# A minibinder for a nuclear transport factor 2 family protein

The binder covers a mostly helical surface of its target, bordered by loops and a short stretch of strand, where hydrophobic side chains lie among charged ones. The target is a nuclear transport factor 2 family protein from a Flavobacteriales bacterium, and the binder is a 64-residue helical miniprotein. All structures and outcomes here are computed predictions, untested by experiment.

Target sequence: MRAPHYLLLAVIWGCEPPVDEPVTDEVEIAVKGVLDAQRYAWNSGDINGFMASYAKDVCFISPSGTTCGREEVKENYRRKYPDKARMGRLEFDVSEVLALDAQHAWCTGTWTLHRTDDTLTGGFTLLWGMEQGKWSILRDHTY

Starting binder: QESAEELANASLETLSGRLAYVEYNAPEDGDTTKFAADVRRKLNKRIPLSIKQKKTLADLVGSL

Here is the predicted structure of the unmutated complex.
């Protein structure tokens, strides 16, 4: 079997121009970007902005149980963190971003919350889904 | 306020985070949507943003 003639010409014409940087996983760049946007929103006192990247039908899983629905999860955050003093200053440390397939990713890491009277820390595992060019959190296991 | 040096030296992670914030939180309007799409294209291809693009992106984040 022979490759089509136009495929050979397309390969020659389609040679990508040199990129000054090494090729990087687009999924990792995008997922870490969304986490950084969440951190920024949280640290600005903006729970609505923090919630924007959760899927509408997300489930949030923790030792106290599972809550499903972006709005229900948001209400739990507002109850637990009613003002900027309780919200504190959030940091993430991403351990891994793993592309599972073209539309799904797995992300693990740790979070730290700095407040005047204490510092809290824990881990997270996030299942991500991509639709229409946007990555959203489908499942959030926080411990 | 971010200095000119800090803006020019913003990491890929920082720029990706600013773009994600705009993508998820900005009102849908034609100019903002076109700008965000162009920046996303450049980040995906590892094409450096201009200082003007970095400035516009930071200003959009601050306005939201």
């Amino acid at each position: 079997m022979r490759a089509p003639h136009y495929l050979l010409l397309a390969v020659i014409w389609g040679c990508e121009p040199p990129v000054d940087e090494p090729v990087t996983d687009e999924v990792e760049i995008a997922v870490k970007g969304v986490l950084d946007a969440q951190r920024y929103a949280w640290n600005s006192g903006d729970i609505n902005g923090f919630m924007a990247s959760y899927a509408k039908d997300v489930c949030f899983i923790s030792p106290s149980g599972t809550t499903c629905g972006r709005e229900e999860v948001k209400e739990n955050y507002r109850r637990k963190y009613p003002d900027k003093a309780r919200m504190g200053r959030l940091e993430f440390d991403v351990s891994e971003v793993l592309a599972l397939d073209a539309q799904h990713a797995w992300c693990t890491g740790t979070w730290t919350l700095h407040r005047t009277d204490d510092t809290l820390t824990g881990g997270f595992t996030l299942l991500w889904g991509m639709e229409q060019g946007k990555w959203s959190i489908l499942r959030d296991h926080t411990y | 306020q971010e200095s000119a040096e800090e803006l020019a030296n913003a990491s890929l992670e920082t720029l990706s985070g600013r773009l994600a914030y705009v993508e998820y939180n900005a009102p849908e309007d034609g100019d903002t949507t076109k700008f965000a799409a162009d920046v996303r294209r450049k980040l995906n291809k590892r094409i450096p943003l201009s200082i003007k693009q970095k400035k516009t992106l930071a200003d959009l984040v601050g306005s939201l």

Each mutant is built on, and compared with, the best design so far, called the parent. Residues belong to the binder unless identified as the target's.

## Helices 2 and 3 of the binder

Problem. How does alanine in place of Glu23 affect the binder?

Solution. It probably outperforms the parent, and the edit is kept. Position 23 hydrogen-bonds to target Lys134 through its backbone, so the bond survives the loss of the acid. The contacts do not explain the gain, though alanine's preference for helices may contribute.

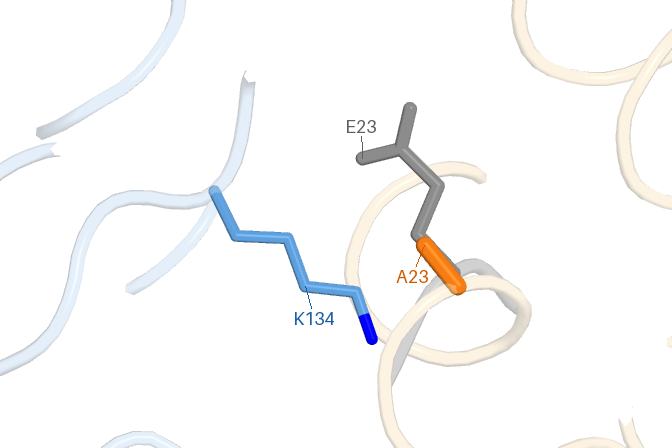
Alanine in place of Glu23 near target Lys134, with the old side chain gray, the new one orange and target residues blue. These views use one predicted model apiece and draw its polar contacts as dashes; the description keeps to bonds found in a majority of the models.

Problem. Does leucine in place of Asn44 enhance affinity?

Solution. No, predicted affinity is greatly diminished, and the parent stays. Asn44, on helix 3, rests against target Glu26. The mutant cannot be placed reliably on the target, so its contacts offer no explanation.

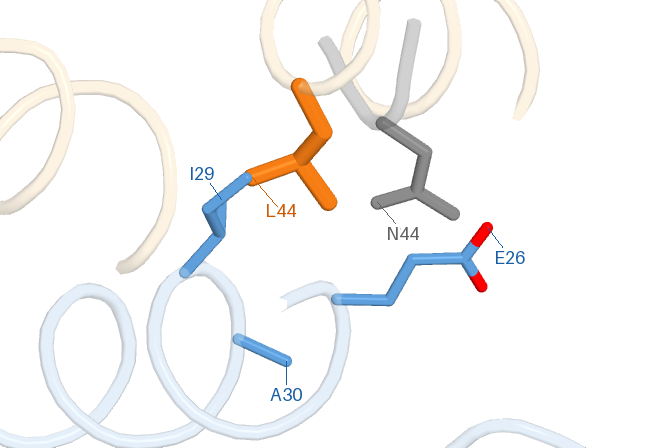
Leucine in place of Asn44, laid onto the parent's pose near target Glu26, Ile29 and Ala30.

Problem. Which way does affinity move with lysine in place of Arg18?

Solution. Sharply downward, in the prediction. Arg18 forms a salt bridge with target Asp36 and touches target Tyr40, close to the like charge of target Arg39. Lysine keeps only the tyrosine contact, and the binder shifts. Leu12 and Ser16 leave target Ile29, Ala20 slides from target Val34 to target Asp36 and Ala37, and Glu13 pairs with target Arg39. Arginine's longer reach may help hold this parent in register.

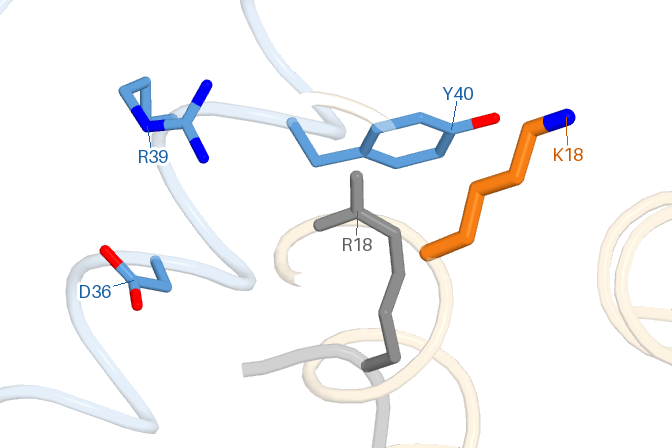
Lysine in place of Arg18, with target Asp36, Arg39 and Tyr40.

Problem. Do alanine in place of Ser16 and phenylalanine in place of Tyr24 make the binder less effective?

Solution. No, it is predicted to bind more effectively, and both edits carry forward. Each removes a hydroxyl, and hydrogen bonds to the backbone of target Ile29 and Trp135 disappear. Ala16 only grazes target Ile29 and Gly33, while Phe24 keeps the ring's contacts with target Val34, Ala52, Ser53 and Lys134. Elsewhere, Tyr21 gains contact with target Ala37 and Arg18 loses its partners. The hydrogen bonds may not have repaid the cost of burying polar groups, but this mutant cannot separate the edits.

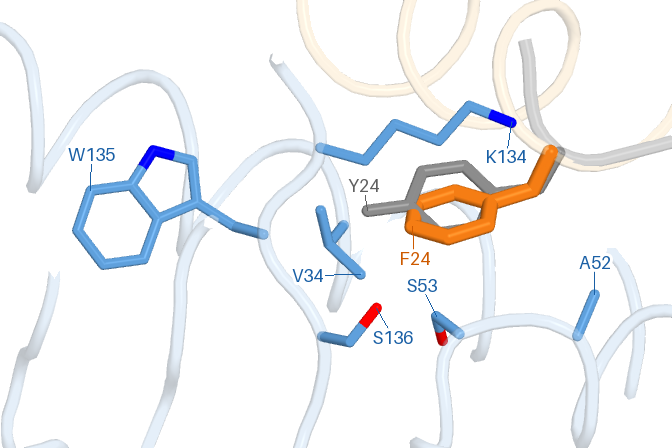
Phenylalanine in place of Tyr24, with target Val34, Ala52, Ser53, Lys134 and Trp135.

## Around target Val34 and Ile29

Problem. Would a mutant with leucine in place of Ala20 and tryptophan in place of Ala23 outcompete the parent?

Solution. No, it is expected to lose badly. In the parent, Ala20 sits against target Val34 and the Ala23 backbone bonds to target Lys134. No credible complex emerges with the larger side chains. Crowding is a reasonable guess, and either edit could cause it.

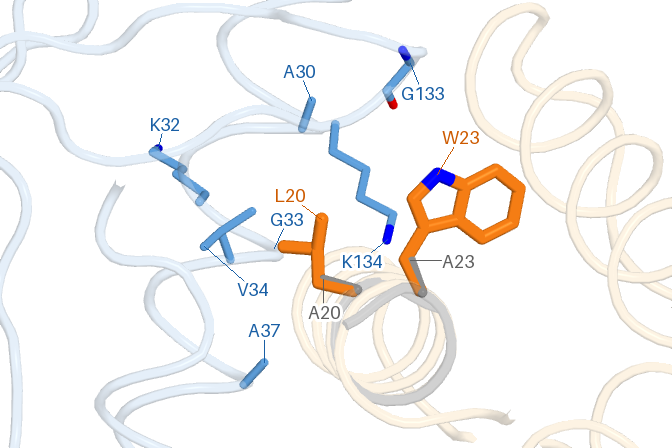
Leucine in place of Ala20 and tryptophan in place of Ala23, laid onto the parent's pose near target Gly33, Val34 and Lys134.

Problem. Would aspartate in place of Asn25 and phenylalanine in place of Leu43 strengthen the binder's grip?

Solution. No, the modelled grip weakens greatly. Asn25 skims target Gly49 and Ala52, and Leu43 just reaches target Ile29. The mutant has no dependable placement, leaving open whether the new charge, the bulkier ring or both are responsible.

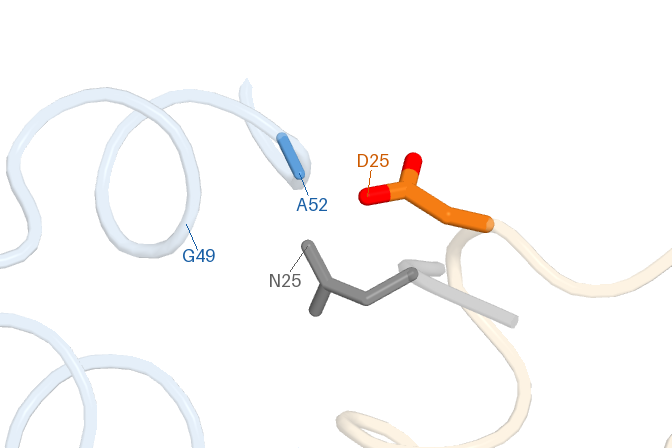
Aspartate in place of Asn25, laid onto the parent's pose near target Gly49 and Ala52.

Problem. How does the binder fare with tryptophan in place of Phe24 and tyrosine in place of Arg40?

Solution. It probably underperforms the parent by a wide margin. Phe24 nestles among target Val34, Ala52, Ser53 and Lys134, while Arg40 lies against target Ala30. The mutant's position is uncertain. Tryptophan's double ring may be too large for the site, but the edit at position 40 could matter as much.

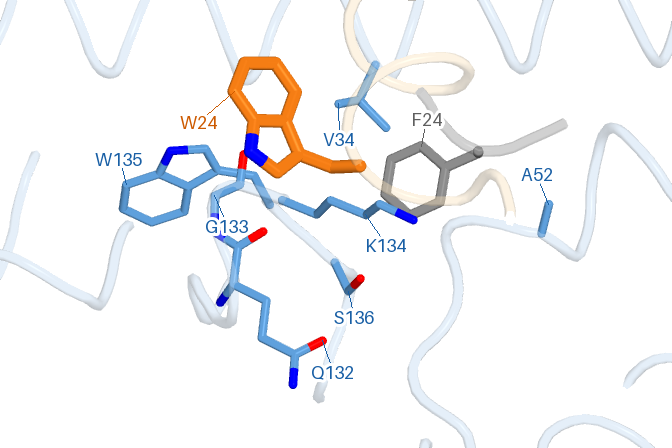
Tryptophan in place of Phe24, laid onto the parent's pose near target Val34, Ala52, Lys134 and Trp135.

Problem. Do valine in place of Leu43 and glutamine in place of Arg46 enhance affinity?

Solution. No, computed affinity is much diminished. Valine loses leucine's light touch on target Ile29. Gln46 settles against that residue, whereas Arg46 only brushes it and target Asp25. The Ala23 bond to target Lys134 and the Arg40 contact with target Ala30 vanish, although Glu13 escapes the like charge of target Asp36. The pair seems to loosen the wider interface, and neither edit can be blamed alone.

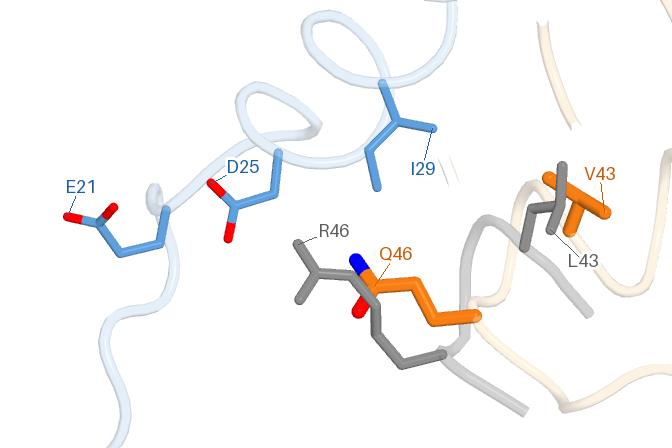
Glutamine in place of Arg46 and valine in place of Leu43, with target Glu21, Asp25 and Ile29.

Problem. Which way does affinity move with leucine in place of Asn44 in the present parent?

Solution. Upward, by prediction, and this mutant becomes the parent. Leucine keeps asparagine's contact with target Glu26 and also reaches target Ile29, a natural partner for a hydrophobic side chain. Arg18 returns to target Asp36, Arg39 and Tyr40, while Tyr21 leaves target Ala37 and Arg40 leaves target Ala30. The same edit fares very poorly without Ala16 and Phe24, so its value evidently depends on the rest of the binder.

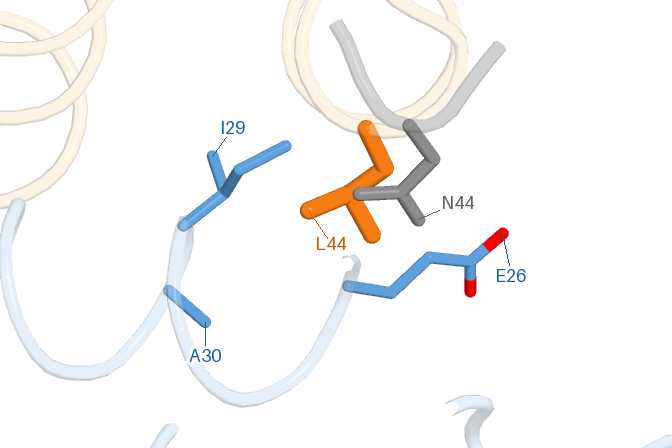
Leucine in place of Asn44, with target Glu26, Ile29 and Ala30.

Problem. Does glycine in place of Phe24 make the binder less effective?

Solution. Yes, it is predicted to bind far less effectively. The ring's contacts with target Val34, Ala52, Ser53 and Lys134 dwindle to a faint touch on the alanine, and Ala23 loses its backbone hydrogen bond. Glycine likely leaves the site empty, and its flexibility may also unsettle the helix.

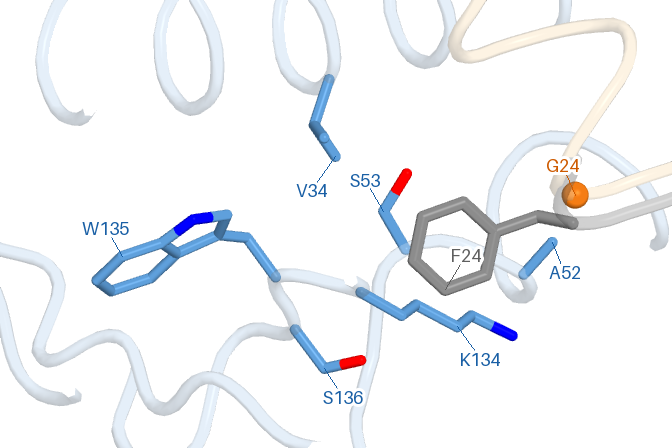
Glycine in place of Phe24, with target Val34, Ala52, Ser53 and Lys134.

## The binder's N-terminus and target Tyr40

Problem. Would a mutant with valine in place of Glu2 outcompete the parent?

Solution. No, it is expected to lose heavily. Glu2 hardly reaches target Tyr40, whereas valine lies against the ring, and Glu13 is no longer close to target Asp36. Both changes look favorable, so the contacts do not explain the result.

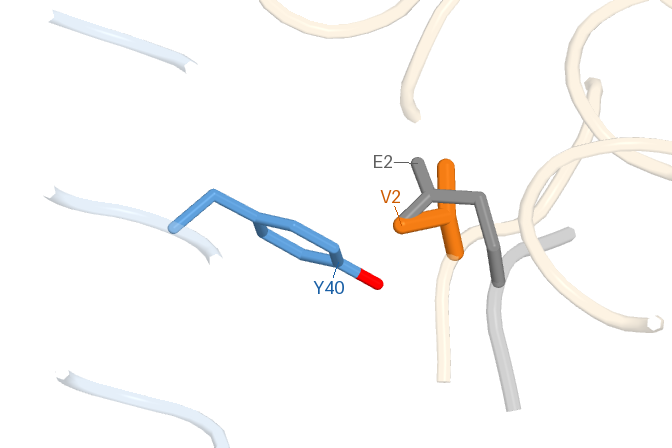
Valine in place of Glu2, with target Tyr40.

Problem. Would serine in place of Glu2 strengthen the grip?

Solution. No, predicted binding stays roughly where it is, and the parent is retained. Serine gives up the glancing contact with target Tyr40 and finds no lasting replacement, which suggests that this contact contributes little.

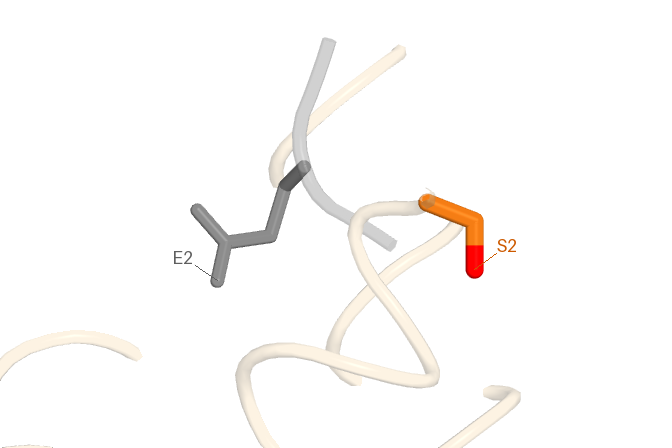
Serine in place of Glu2, with the parent laid onto the new pose and no target residue near enough to draw.

## Along the binder's helix 2

Problem. How does serine in place of Ala16 affect the binder?

Solution. It probably underperforms the parent. Alanine's light contact with target Ile29 and Gly33 gives way to the original hydrogen bond with the backbone of target Ile29, while Arg46 loses its hold on that residue. This reversal isolates one of the earlier paired edits and supports alanine here. An added hydrogen bond need not be a net gain.

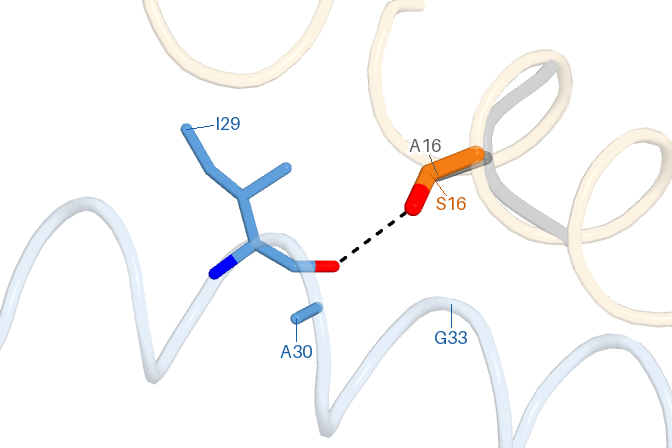
Serine in place of Ala16, with target Ile29, Ala30 and Gly33.

Problem. Does leucine in place of Ala20, on its own, enhance affinity?

Solution. No, predicted affinity is severely diminished. Alanine's methyl group meets target Val34, and with leucine no convincing bound arrangement appears. This edit is thus harmful even without Trp23, probably because the binder and target helices pass too closely to admit a larger group.

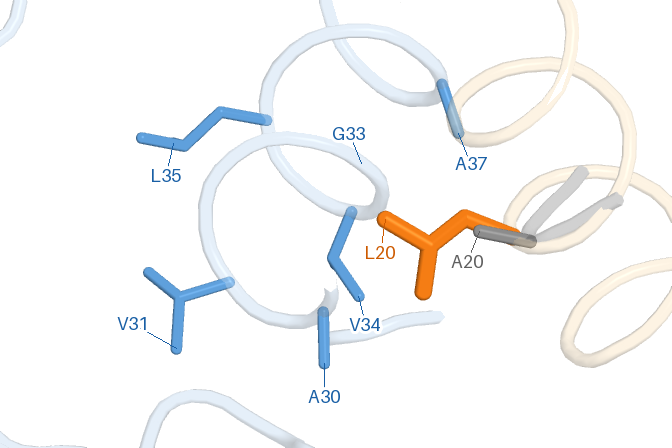
Leucine in place of Ala20, laid onto the parent's pose near target Ala30, Gly33, Val34 and Ala37.

Problem. Which way does affinity move with valine in place of Ala20 and glutamate in place of Tyr21?

Solution. Steeply downward, as modelled. In the parent, Ala20 meets target Val34, while Tyr21 leans on target Tyr40 and Ala41 and hydrogen-bonds to target Asp46. The mutant cannot be positioned with confidence. Branched valine may crowd the helices, and glutamate would trade an aromatic ring for a negative charge near an aspartate, but their separate costs are unknown.

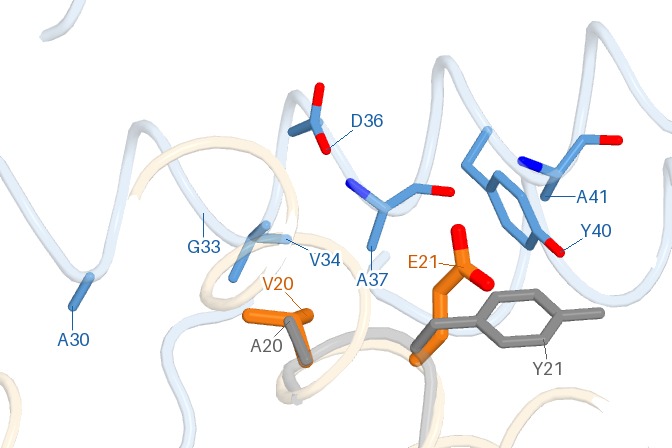
Valine in place of Ala20 and glutamate in place of Tyr21, laid onto the parent's pose near target Val34, Ala37, Tyr40 and Ala41.

Problem. Does threonine in place of Asn25 make the binder less effective?

Solution. No, it is predicted to be about equally effective, and the parent stays. Asparagine skims target Asn48, Gly49 and Ala52, and threonine skims the latter two. This peripheral position seems to accept either small, neutral, polar side chain.

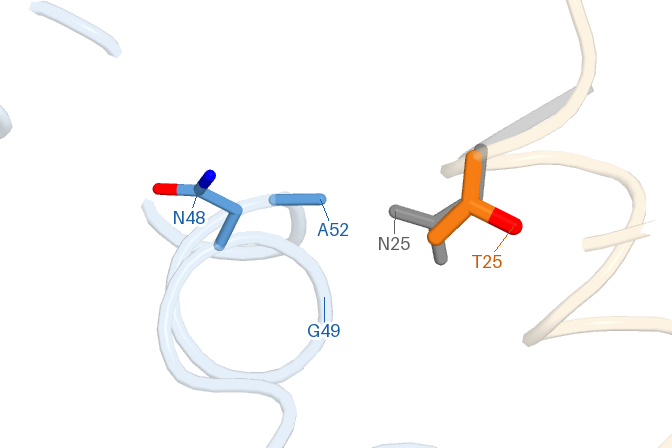
Threonine in place of Asn25, with target Asn48, Gly49 and Ala52.

Problem. Would a mutant with methionine in place of Leu12 outcompete the parent?

Solution. No, the prediction is that it would lose. Leu12 rests on target Ile29, whereas methionine makes no consistent contact. Both are hydrophobic, so leucine's branched, less flexible shape may be what suits this spot.

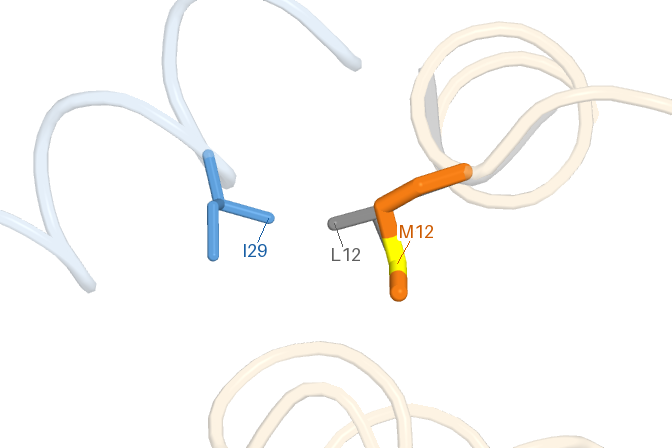
Methionine in place of Leu12, with target Ile29.

## The whole interface

The best design has alanine in place of both Ser16 and Glu23, phenylalanine in place of Tyr24 and leucine in place of Asn44. It is predicted to be far better than the starting binder, and its interface is modelled with confidence.

Final binder: QESAEELANASLETLAGRLAYVAFNAPEDGDTTKFAADVRRKLLKRIPLSIKQKKTLADLVGSL

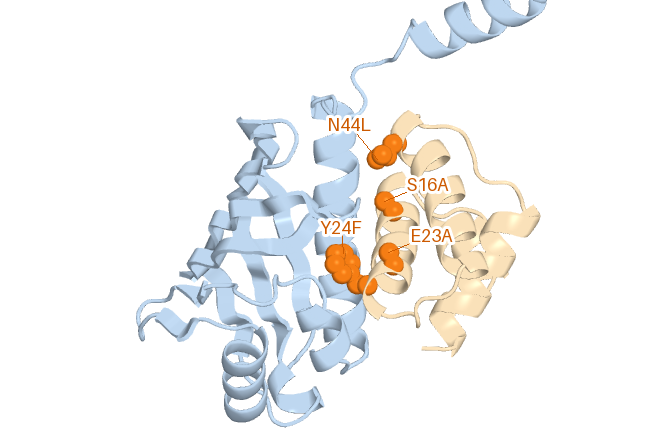
The final complex, with the target pale blue, the binder pale orange and side chains that differ from the start as orange spheres.

The predictions favor a binder whose helix 2 combines small side chains with aromatic ones. Alanine suits position 16 beside target Ile29 and Gly33, position 20 against target Val34, and position 23, whose backbone bonds to target Lys134. Phe24 fills the site among target Val34, Ala52, Ser53 and Lys134. Tyr21, never edited alone, offers a ring to target Tyr40 and Ala41 and a hydrogen bond to target Asp46.

Around target Ile29, the predictions favor leucine at position 12 and, with Ala16 and Phe24 present, at position 44. Val61 adds hydrophobic contact with target Tyr40. Arg18 and Arg46 form salt bridges with target Asp36 and Asp25 respectively. These bridges come and go between parents, but arginine is strongly preferred to lysine in the one comparison at position 18.

The predictions argue against bulk at position 20, removal of the ring at 24, serine at 16, methionine at 12 and valine at 2. Paired edits also cast suspicion on tryptophan at 23 or 24 and acids at 21 or 25. Overall, they favor side chains that fit this surface closely over extra bulk or extra hydrogen bonds.